Engineer: The target is a YCII-related domain-containing protein from Streptococcus gallolyticus.

Target sequence: MFTMDVVIKNHLIPDDKRDELFEKHAQWVQENYDSGAFLLMGPYTTKEMTGLIIGQADSKVAIEAIAQADAFYPDYADYVINEFNINKINPKIAEIK

Starting antibody Fv, with heavy (HC) and light (LC) chains each numbered sequentially: VH: EVQLLESGGGLVRPGGSLRLSCAASEFTIGDNSMVWVRQAPGKGLEWVSAISGEEGNTYYADSVKSRFTISRDNSKNTLYLQMNSLRAEDTAVYYCARALNSFYQEPDLWGRGTLVTVSS VL: QSVLTQPPSVSAAPGQKVAVSCSGSSSNLKYSGVSWYQQLPGTAPKLLIYDDNWRPSGIPDRFSGSKSGTSATLGITGLQTGDEADYYCGTYKYSLLGRVFGGGTRLTVL

A model of the two together, with the target as the first chain:
């Protein structure tokens, strides 16, 4: 299991590329959601242009490969990755809406 | 209760200035992204400006760039909009809003609005 | 021209259902989450739906959102006279680093 903070450096993105790069980023998110690598995600309430991903992969190398496939890598985002082990899951997580 | 209260609206001549205030109750402005949205009489909603999260980066609609300045005073838990070089097309009700998050900044909690009239 | 297009008005009878549409470009709608706002006469707007289909706490489930391609829809079931209001869609526009709203749709409950 891992957490990944995707910290987008929005002011470094060229204006004429911003729509294209965000579209490719959204596709990257959707592909990893569909594969089951990304399980829970959303933007932080207080951290600008920063999203949290909770996901799964076979190794840290695999997690880094997922991050490197994002259109913002390496110049337009930082990827802060932390691996963790599950100790508890409250079944109410599936009822959040 | 969690609230936003705008003040500082009024009548001003073209080229004049106003400072709007927005006081927050029961939440901390400095932890949240905050937005100004305006609505001209009988018209739709127009996003004006945002100040983002703890970082405090500022964003402006093209129609107000260089004329308006968003700021906050965390010690007073108050958001401001300094409006300079006002024009007739700036006439609107100005809403202060808390953003749901610091990424997409959807206005979630809204104040009641304050009317700004720019007329000679 | 507005980035997001809404019909100027819709109407339905009490107890019925209605849909309010919002359309835009792929870059403004397909890959950016849609929010919906209710503005009752003489009041501030209220967030009904965010990120296409999520309801904030306190919004009844008779309000729903969906999106397909470049078209988003606010659905309202069990219409009440108190639902008579203006409804706005909104999204984040990456090229502007800010939010945009649709022109609004007036719902009349007859």
């Amino acid at each position: 299991m891992f957490t990944m903070d995707v910290v987008i450096k929005n002011h470094l993105i060229p204006d004429d590329k911003r729509d294209e790069l965000f579209e490719k980023h959204a596709q990257w998110v959707q592909e990893n959601y569909d594969s089951g690598a990304f399980l829970l995600m959303g933007p932080y309430t207080t951290k600008e242009m920063t999203g949290l991903i909770i996901g799964q992969a076979d190794s840290k190398v695999a997690i880094e490969a997922i991050a490197q496939a994002d259109a913002f890598y390496p110049d337009y985002a930082d990827y802060v990755i932390n691996e963790f082990n599950i100790n508890k899951i409250n079944p109410k997580i599936a009822e959040i809406k | 209760e969690v609230q936003l209260l705008e003040s500082g609206g009024g009548l001003v001549r073209p080229g004049g200035s106003l400072r709007l205030s927005c006081a927050a109750s029961e939440f901390t402005i400095g932890d949240n992204s905050m937005v100004w949205v305006r609505q001209a009489p009988g018209k739709g909603l127009e996003w004006v400006s945002a100040i983002s999260g703890e970082e405090g980066n500022t964003y402006y609609a093209d129609s107000v760039k260089s004329r308006f300045t968003i700021s906050r005073d965390n010690s007073k838990n108050t958001l401001y909009l300094q409006m300079n070089s006002l024009r007739a097309e700036d006439t609107a009700v100005y809403y202060c809003a808390r953003a749901l998050n610091s990424f997409y900044q959807e206005p979630d909690l809204w104040g009641r609005g304050t009317l700004v009239t720019v007329s000679s | 021209q507005s980035v997001l297009t809404q019909p100027p008005s819709v109407s339905a009878a009490p107890g019925q259902k209605v849909a309010v549409s919002c359309s835009g470009s792929s870059s403004n709608l397909k890959y950016s989450g849609v929010s919906w706002y209710q503005q009752l006469p003489g009041t501030a707007p209220k967030l009904l739906i965010y990120d296409d289909n999520w309801r904030p706490s306190g919004i009844p489930d008779r309000f729903s959102g969906s999106k397909s391609g470049t078209s988003a829809t606010l659905g309202i079931t069990g219409l009440q006279t108190g639902d008579e209001a203006d409804y706005y869609c909104g999204t984040y526009k990456y090229s502007l680093l800010g939010r945009v709203f649709g022109g609004g749709t007036r719902l009349t409950v007859l």

Analyst: Every structure and effect here is a prediction, and none rests on binding measurements.

Engineer: The first trial is HC Ser52Lys. What happens?

Analyst: Predicted affinity falls sharply. In the parent, this CDR-H2 serine sits against target Glu48, in a loop. Lysine would complement that charge, but the variant has no reliable binding pose. My inference is that the long side chain doesn't fit.

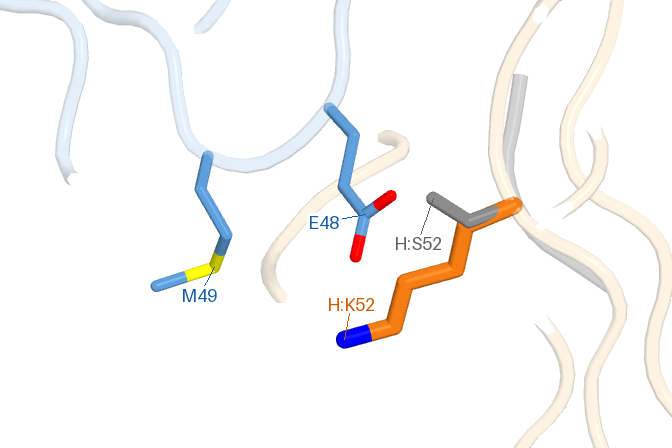
HC Ser52Lys overlaid on the parent's pose near target Glu48 and Met49, with the old side chain gray, the new one orange and target residues blue. Dashes in these pictures mark polar contacts in a single prediction; the description keeps to bonds found in a majority of the models.

Engineer: What about HC Ser52Glu/Glu55Ile?

Analyst: The predicted effect is strongly negative, and the pose is uncertain. The parent's HC Glu55 hydrogen-bonds to the backbone of target Glu48, despite their like charges. Isoleucine's side chain can't do that, and Glu52 would put another acid beside Glu48. Either mutation could be responsible.

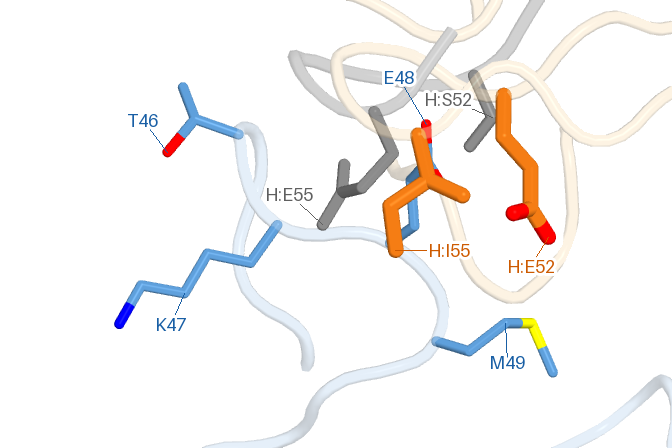
HC Ser52Glu/Glu55Ile with target Thr46, Lys47, Glu48 and Met49.

Engineer: And HC Glu54His, in the same loop?

Analyst: The modelled interaction gets weaker. Glu54 rests against target Thr46, and their backbones share a hydrogen bond. Histidine could in principle keep that bond, so the side chain probably matters too, but the variant's placement is too doubtful to show how.

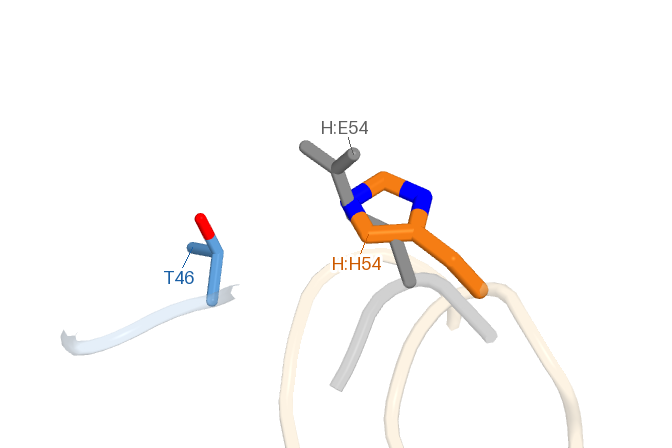
HC Glu54His beside target Thr46.

Engineer: What does HC Asp31Thr do?

Analyst: Predicted affinity is essentially unchanged. Both residues only graze target Thr45 and Thr46 from CDR-H1, so the charge here seems to matter little. HC Glu54 loses its packing against Thr46 at no evident cost. The parent stays.

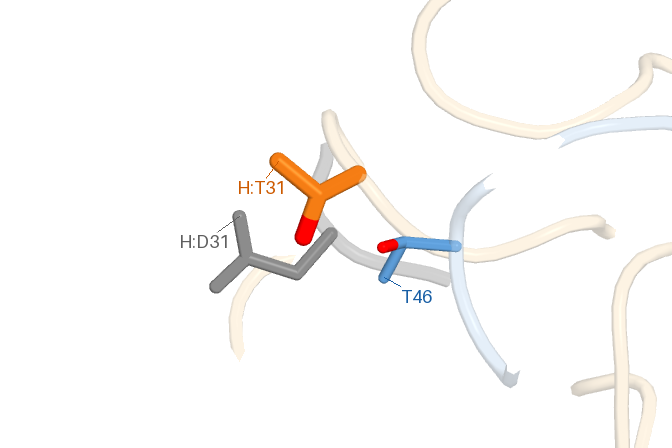
HC Asp31Thr near target Thr46.

Engineer: How does HC Ser102Leu fare?

Analyst: It is expected to reduce affinity greatly. This CDR-H3 serine makes backbone-to-backbone hydrogen bonds with target Tyr44, Thr45 and Met49, and nestles against Thr46 and Lys47. No dependable pose emerges with leucine, whose bulk may keep the backbones apart.

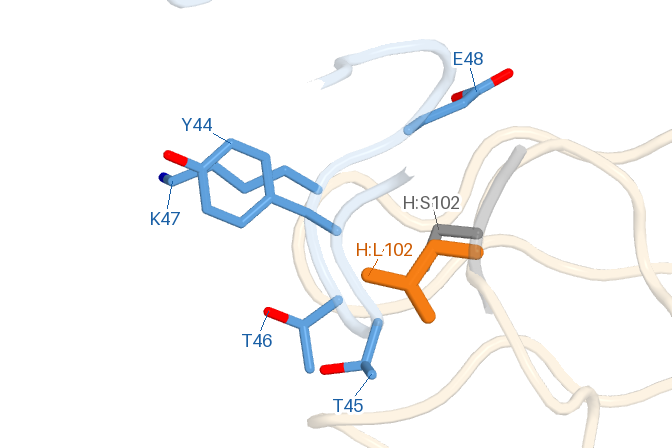
HC Ser102Leu overlaid on the parent's pose, with target residues Tyr44 through Glu48.

Engineer: Next is HC Glu55Phe/Tyr59His.

Analyst: The modelled interaction gets much weaker. Both parent residues hydrogen-bond to target Glu48, Glu55 through the target's backbone. Phenylalanine has no polar side-chain group, and histidine has less reach than tyrosine. That may undo the grip, though there is no trustworthy pose and the two effects can't be separated.

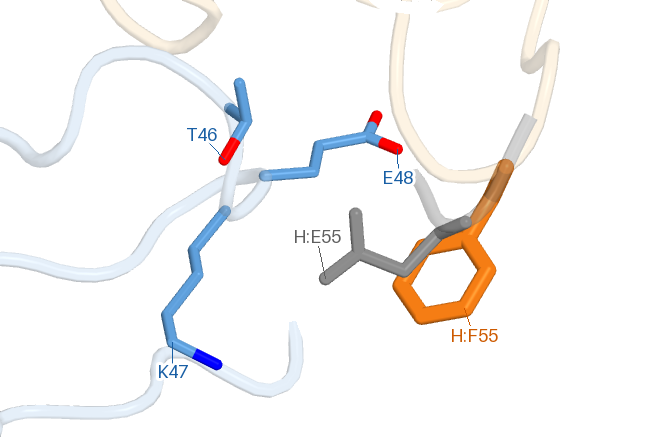
HC Glu55Phe with target Thr46, Lys47 and Glu48.

Engineer: What comes of HC Phe103Leu?

Analyst: A large fall in predicted affinity. The CDR-H3 phenylalanine occupies a mostly hydrophobic patch formed by target Ile8, Phe22, Pro43, Met49 and Thr50. Leucine is also nonpolar, but smaller and without a flat ring, so it probably underfills the site. Its complex can't be modelled with confidence.

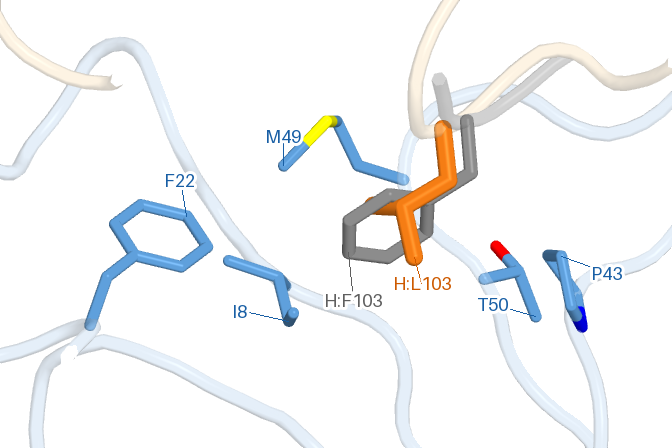
HC Phe103Leu among target Ile8, Phe22, Pro43, Met49 and Thr50.

Engineer: And HC Asn101Asp?

Analyst: The predicted effect is neutral, so it isn't carried forward. Aspartate has nearly the same shape as asparagine and leans on target Pro43 just as it does, with no partner for the new charge. HC Glu54 again loses its packing with target Thr46.

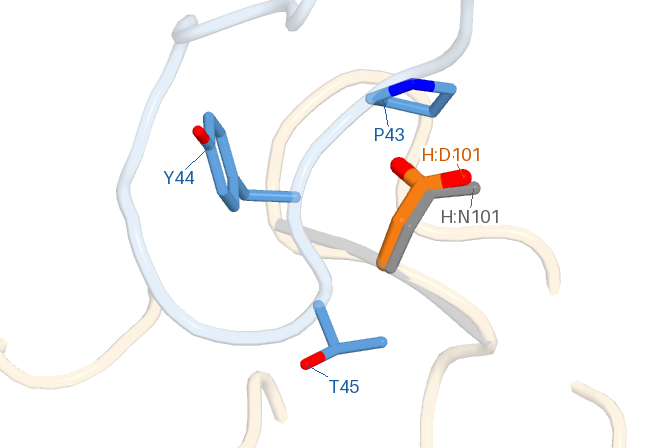
HC Asn101Asp beside target Pro43, Tyr44 and Thr45.

Engineer: On the other chain, what about LC Asn53Tyr?

Analyst: The modelled interaction stays about as strong. This CDR-L2 asparagine only brushes target Lys97, and tyrosine finds no lasting contact. Little is lost or gained, and the parent remains.

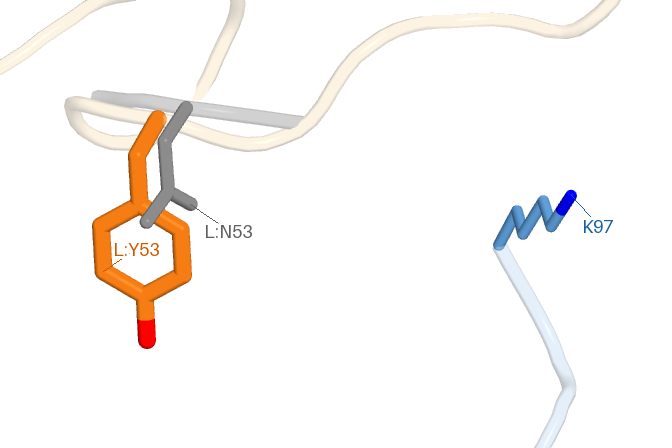
LC Asn53Tyr near target Lys97.

Engineer: How about HC Ser102Thr?

Analyst: Predicted affinity falls, though less steeply than with leucine. Threonine keeps the hydroxyl and adds just a methyl group, yet the pose becomes unreliable. I infer that serine's close approach to the target backbone around Tyr44, Thr45 and Met49 leaves little room even for that branch.

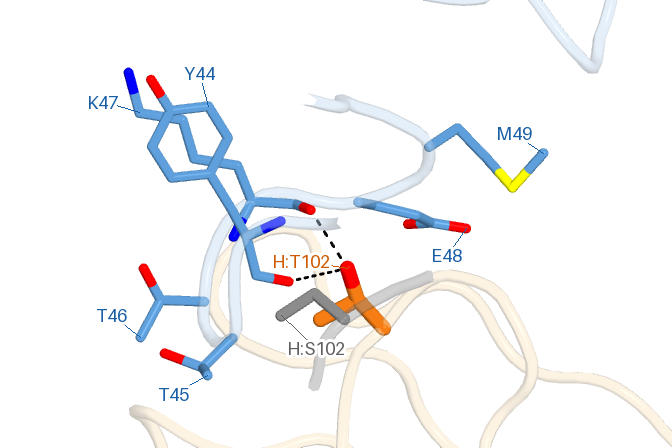
HC Ser102Thr with target residues Tyr44 through Met49.

Engineer: What is the effect of LC Ser95Arg?

Analyst: The predicted effect is strongly negative. This CDR-L3 serine has only glancing contact with target Arg18 and Asp19, on a helix, which hardly explains so large a loss. Arginine might crowd the helix or repel Arg18, but without a credible pose that is a guess.

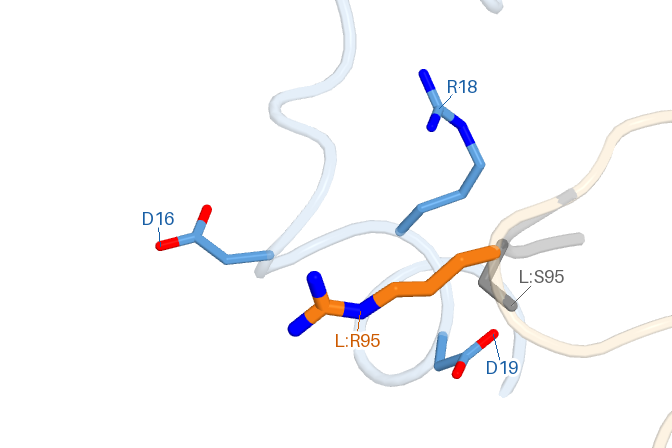
LC Ser95Arg overlaid on the parent's pose near target Asp16, Arg18 and Asp19.

Engineer: And LC Leu97Asn, in the same loop?

Analyst: Predicted affinity rises substantially, and this becomes the parent. Leucine merely lies against target Arg18, whereas asparagine hydrogen-bonds to both Arg18 and Asn10. An amide appears to suit these polar neighbours better than a hydrocarbon does.

The surroundings adjust too. LC Tyr94 trades packing against Arg18 for a backbone hydrogen bond to it, LC Tyr92 meets target Met49, and HC Glu54 swaps its Thr46 packing for a salt bridge with target Lys47. LC Tyr31 loses touch with target Gln27.

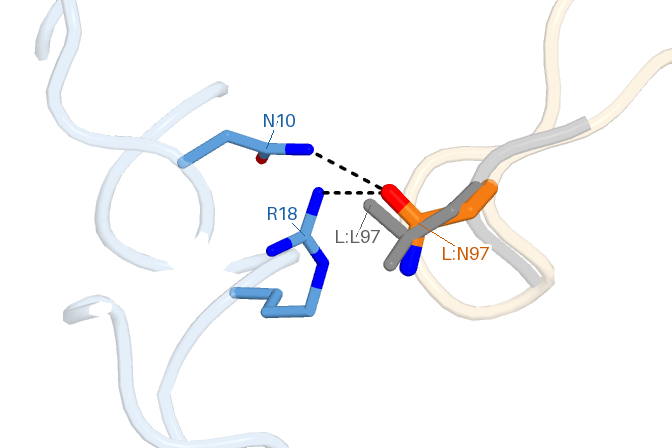
LC Leu97Asn with target Asn10 and Arg18.

Engineer: On that parent, what does HC Gly53Ser/LC Tyr31Ile do?

Analyst: The pair is expected to reduce affinity considerably. Glycine scarcely reaches target Thr46, while serine presses against it and hydrogen-bonds to its backbone. However, HC Glu55 loses its hold on target Glu48, and HC Ser102 loses its backbone-to-backbone bond with target Thr45. In CDR-L1, tyrosine covers the target's helical Glu23 and Ala26, but isoleucine reaches only Glu23. Whichever mutation is to blame, a new hydrogen bond doesn't guarantee a net gain.

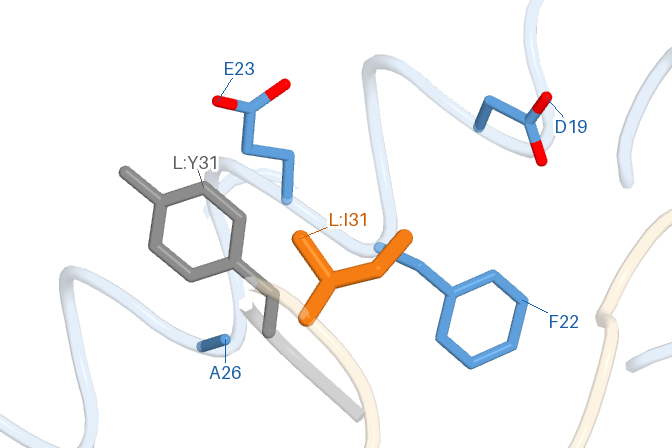
LC Tyr31Ile with target Asp19, Phe22, Glu23 and Ala26.

Engineer: What about HC Asn101Thr/Phe103Leu?

Analyst: The modelled interaction gets far weaker, with no settled pose. Both parent residues contact target Pro43, and Phe103 also fills the hydrophobic patch. Leucine alone was already very costly in the predictions, so it could account for this, leaving threonine's effect unknown.

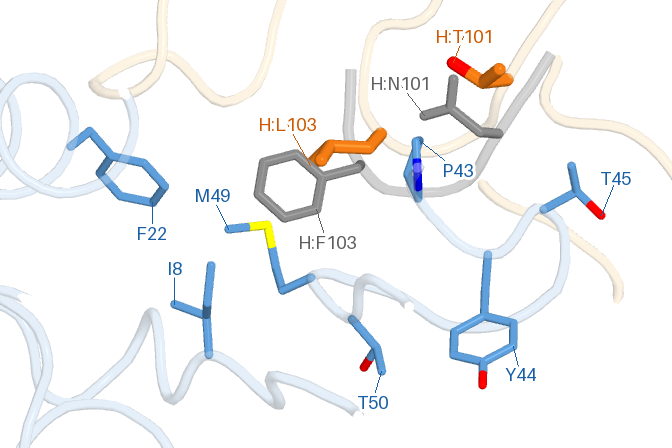
HC Asn101Thr/Phe103Leu with target Ile8, Phe22, Pro43, Tyr44, Thr45, Met49 and Thr50.

Engineer: Next is HC Gln105Arg/LC Asn53Asp.

Analyst: This is expected to enhance affinity, and both mutations join the parent. Neither original residue has a persistent target contact in the preceding parent. Now LC Asp53 forms a salt bridge with target Lys97, while HC Arg105, in CDR-H3, just skims target Glu48. Both put opposite charges near each other, and although the bridge is more visible, neither mutation is tested alone.

Elsewhere, LC Tyr31 and Tyr94 regain packing with target Gln27 and Arg18, respectively. HC Glu54 exchanges its Lys47 bridge for Thr46 packing, and HC Ser102 gives up its Thr46 contact and its backbone-to-backbone bond with Thr45.

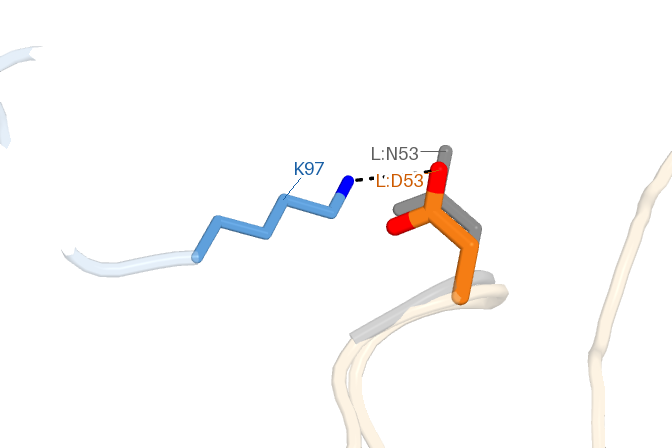
LC Asn53Asp with target Lys97.

Engineer: How does HC Glu55Tyr fare?

Analyst: Predicted affinity falls a long way. Glutamate touches target Glu48 and hydrogen-bonds to its backbone, while tyrosine makes no stable target contact. The losses spread: HC Glu54 and Tyr59 lose packing with target Thr46 and Glu48, respectively, and HC Ser102 loses its backbone bond to target Met49. Glu55 seems to help seat this target loop, consistent with the earlier pairs that replace it.

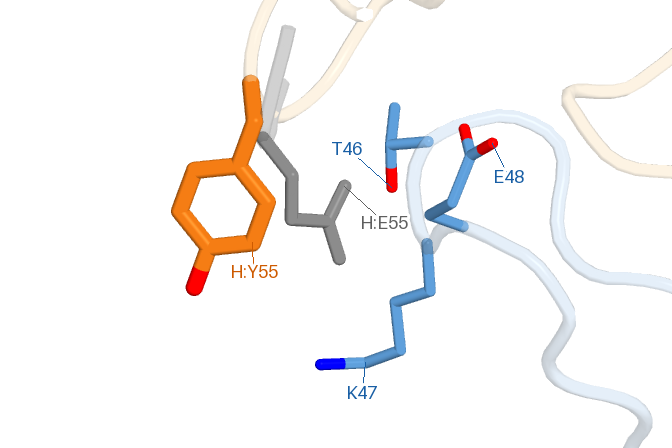
HC Glu55Tyr beside target Thr46, Lys47 and Glu48.

Engineer: And HC Ser102Arg/Phe103Leu?

Analyst: The predicted effect is heavily negative, and the binding mode is unresolved. Arginine is far larger than the serine that bonds to the backbone of target Tyr44, Thr45 and Met49, and leucine again removes the ring from the hydrophobic patch. Crowding and underfilling are both plausible, but their shares are unknown.

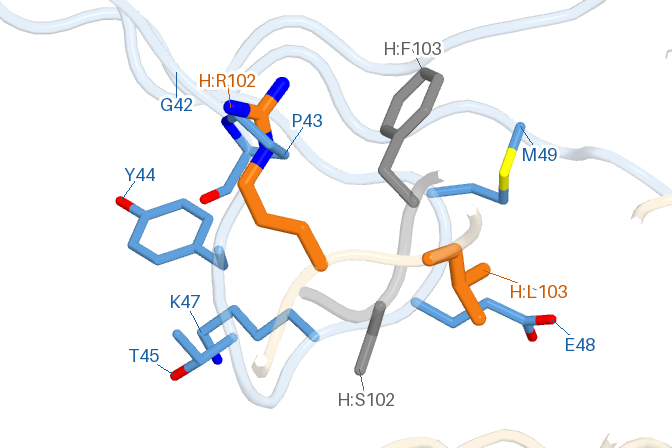
HC Ser102Arg/Phe103Leu overlaid on the parent's pose, with target Gly42, Pro43, Tyr44, Thr45, Lys47, Glu48 and Met49.

Engineer: What happens with HC Phe103Trp?

Analyst: The modelled interaction gets stronger, and the mutation is kept. Tryptophan retains the contacts with target Ile8, Pro43, Met49 and Thr50, gives up Phe22, and reaches Gly51 on the strand. Taken with the leucine result, this suggests the patch prefers a broad aromatic surface. HC Glu54 again trades Thr46 packing for the Lys47 salt bridge, HC Ser102 regains Thr46, and LC Tyr94 picks up Met49.

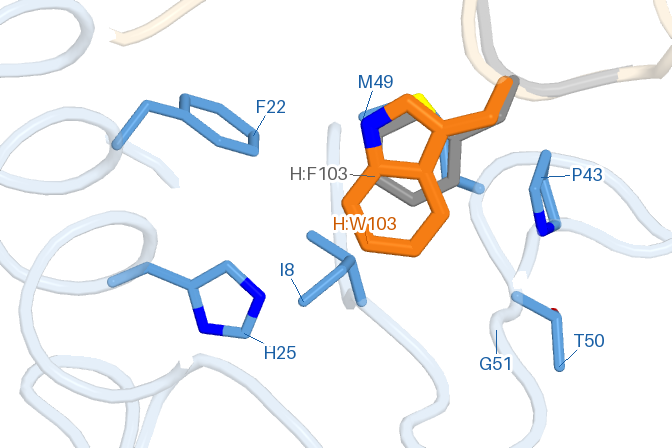
HC Phe103Trp among target Ile8, Phe22, His25, Pro43, Met49, Thr50 and Gly51.

Engineer: Which design is best overall?

Analyst: The one carrying HC Phe103Trp/Gln105Arg and LC Asn53Asp/Leu97Asn. Its predicted affinity is far above that of the starting design, and its interface is modelled with confidence.

Final sequence: VH: EVQLLESGGGLVRPGGSLRLSCAASEFTIGDNSMVWVRQAPGKGLEWVSAISGEEGNTYYADSVKSRFTISRDNSKNTLYLQMNSLRAEDTAVYYCARALNSWYREPDLWGRGTLVTVSS VL: QSVLTQPPSVSAAPGQKVAVSCSGSSSNLKYSGVSWYQQLPGTAPKLLIYDDDWRPSGIPDRFSGSKSGTSATLGITGLQTGDEADYYCGTYKYSLNGRVFGGGTRLTVL

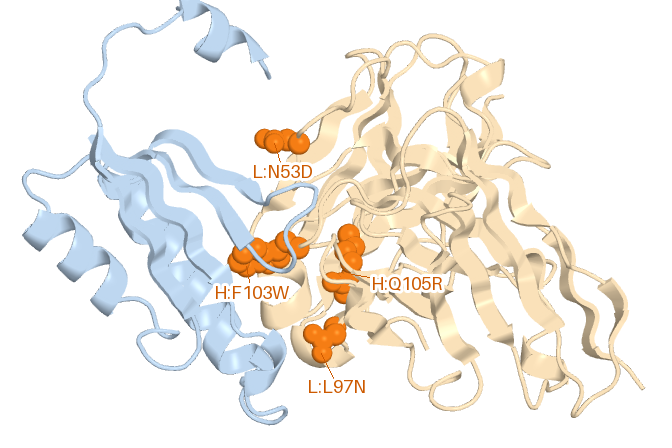
The final complex, with the target pale blue, the binder pale orange and side chains that differ from the start as orange spheres.

Engineer: So what does this target want from a binder?

Analyst: The predictions favor a close fit to the target's Tyr44 to Met49 loop, with the adjoining hydrophobic patch well filled. That means a small serine at HC 102, allowing backbone hydrogen bonds, and a large aromatic at HC 103, with tryptophan the best of those tried. HC Ser52, Glu55, Asn57 and Tyr59 supply polar contacts around target Glu48, while HC Glu54 holds target Thr46 and Lys47.

On the light chain, they favor an amide at LC 97 for target Asn10 and Arg18. An acid at LC 53 facing target Lys97 also looks useful, though its support comes only in combination with HC Arg105. The best design keeps LC Tyr31 and Tyr94 against the target helix spanning Phe22 to Gln27, and LC Trp54 against target Ile96 and Lys97.

They argue against larger side chains at HC 52 and 102, histidine at HC 54, replacing HC Glu55 with a hydrophobic or aromatic residue, leucine at HC 103 and arginine at LC 95. HC 31 and 101 tolerate the similar-sized replacements tried alone, with no predicted gain.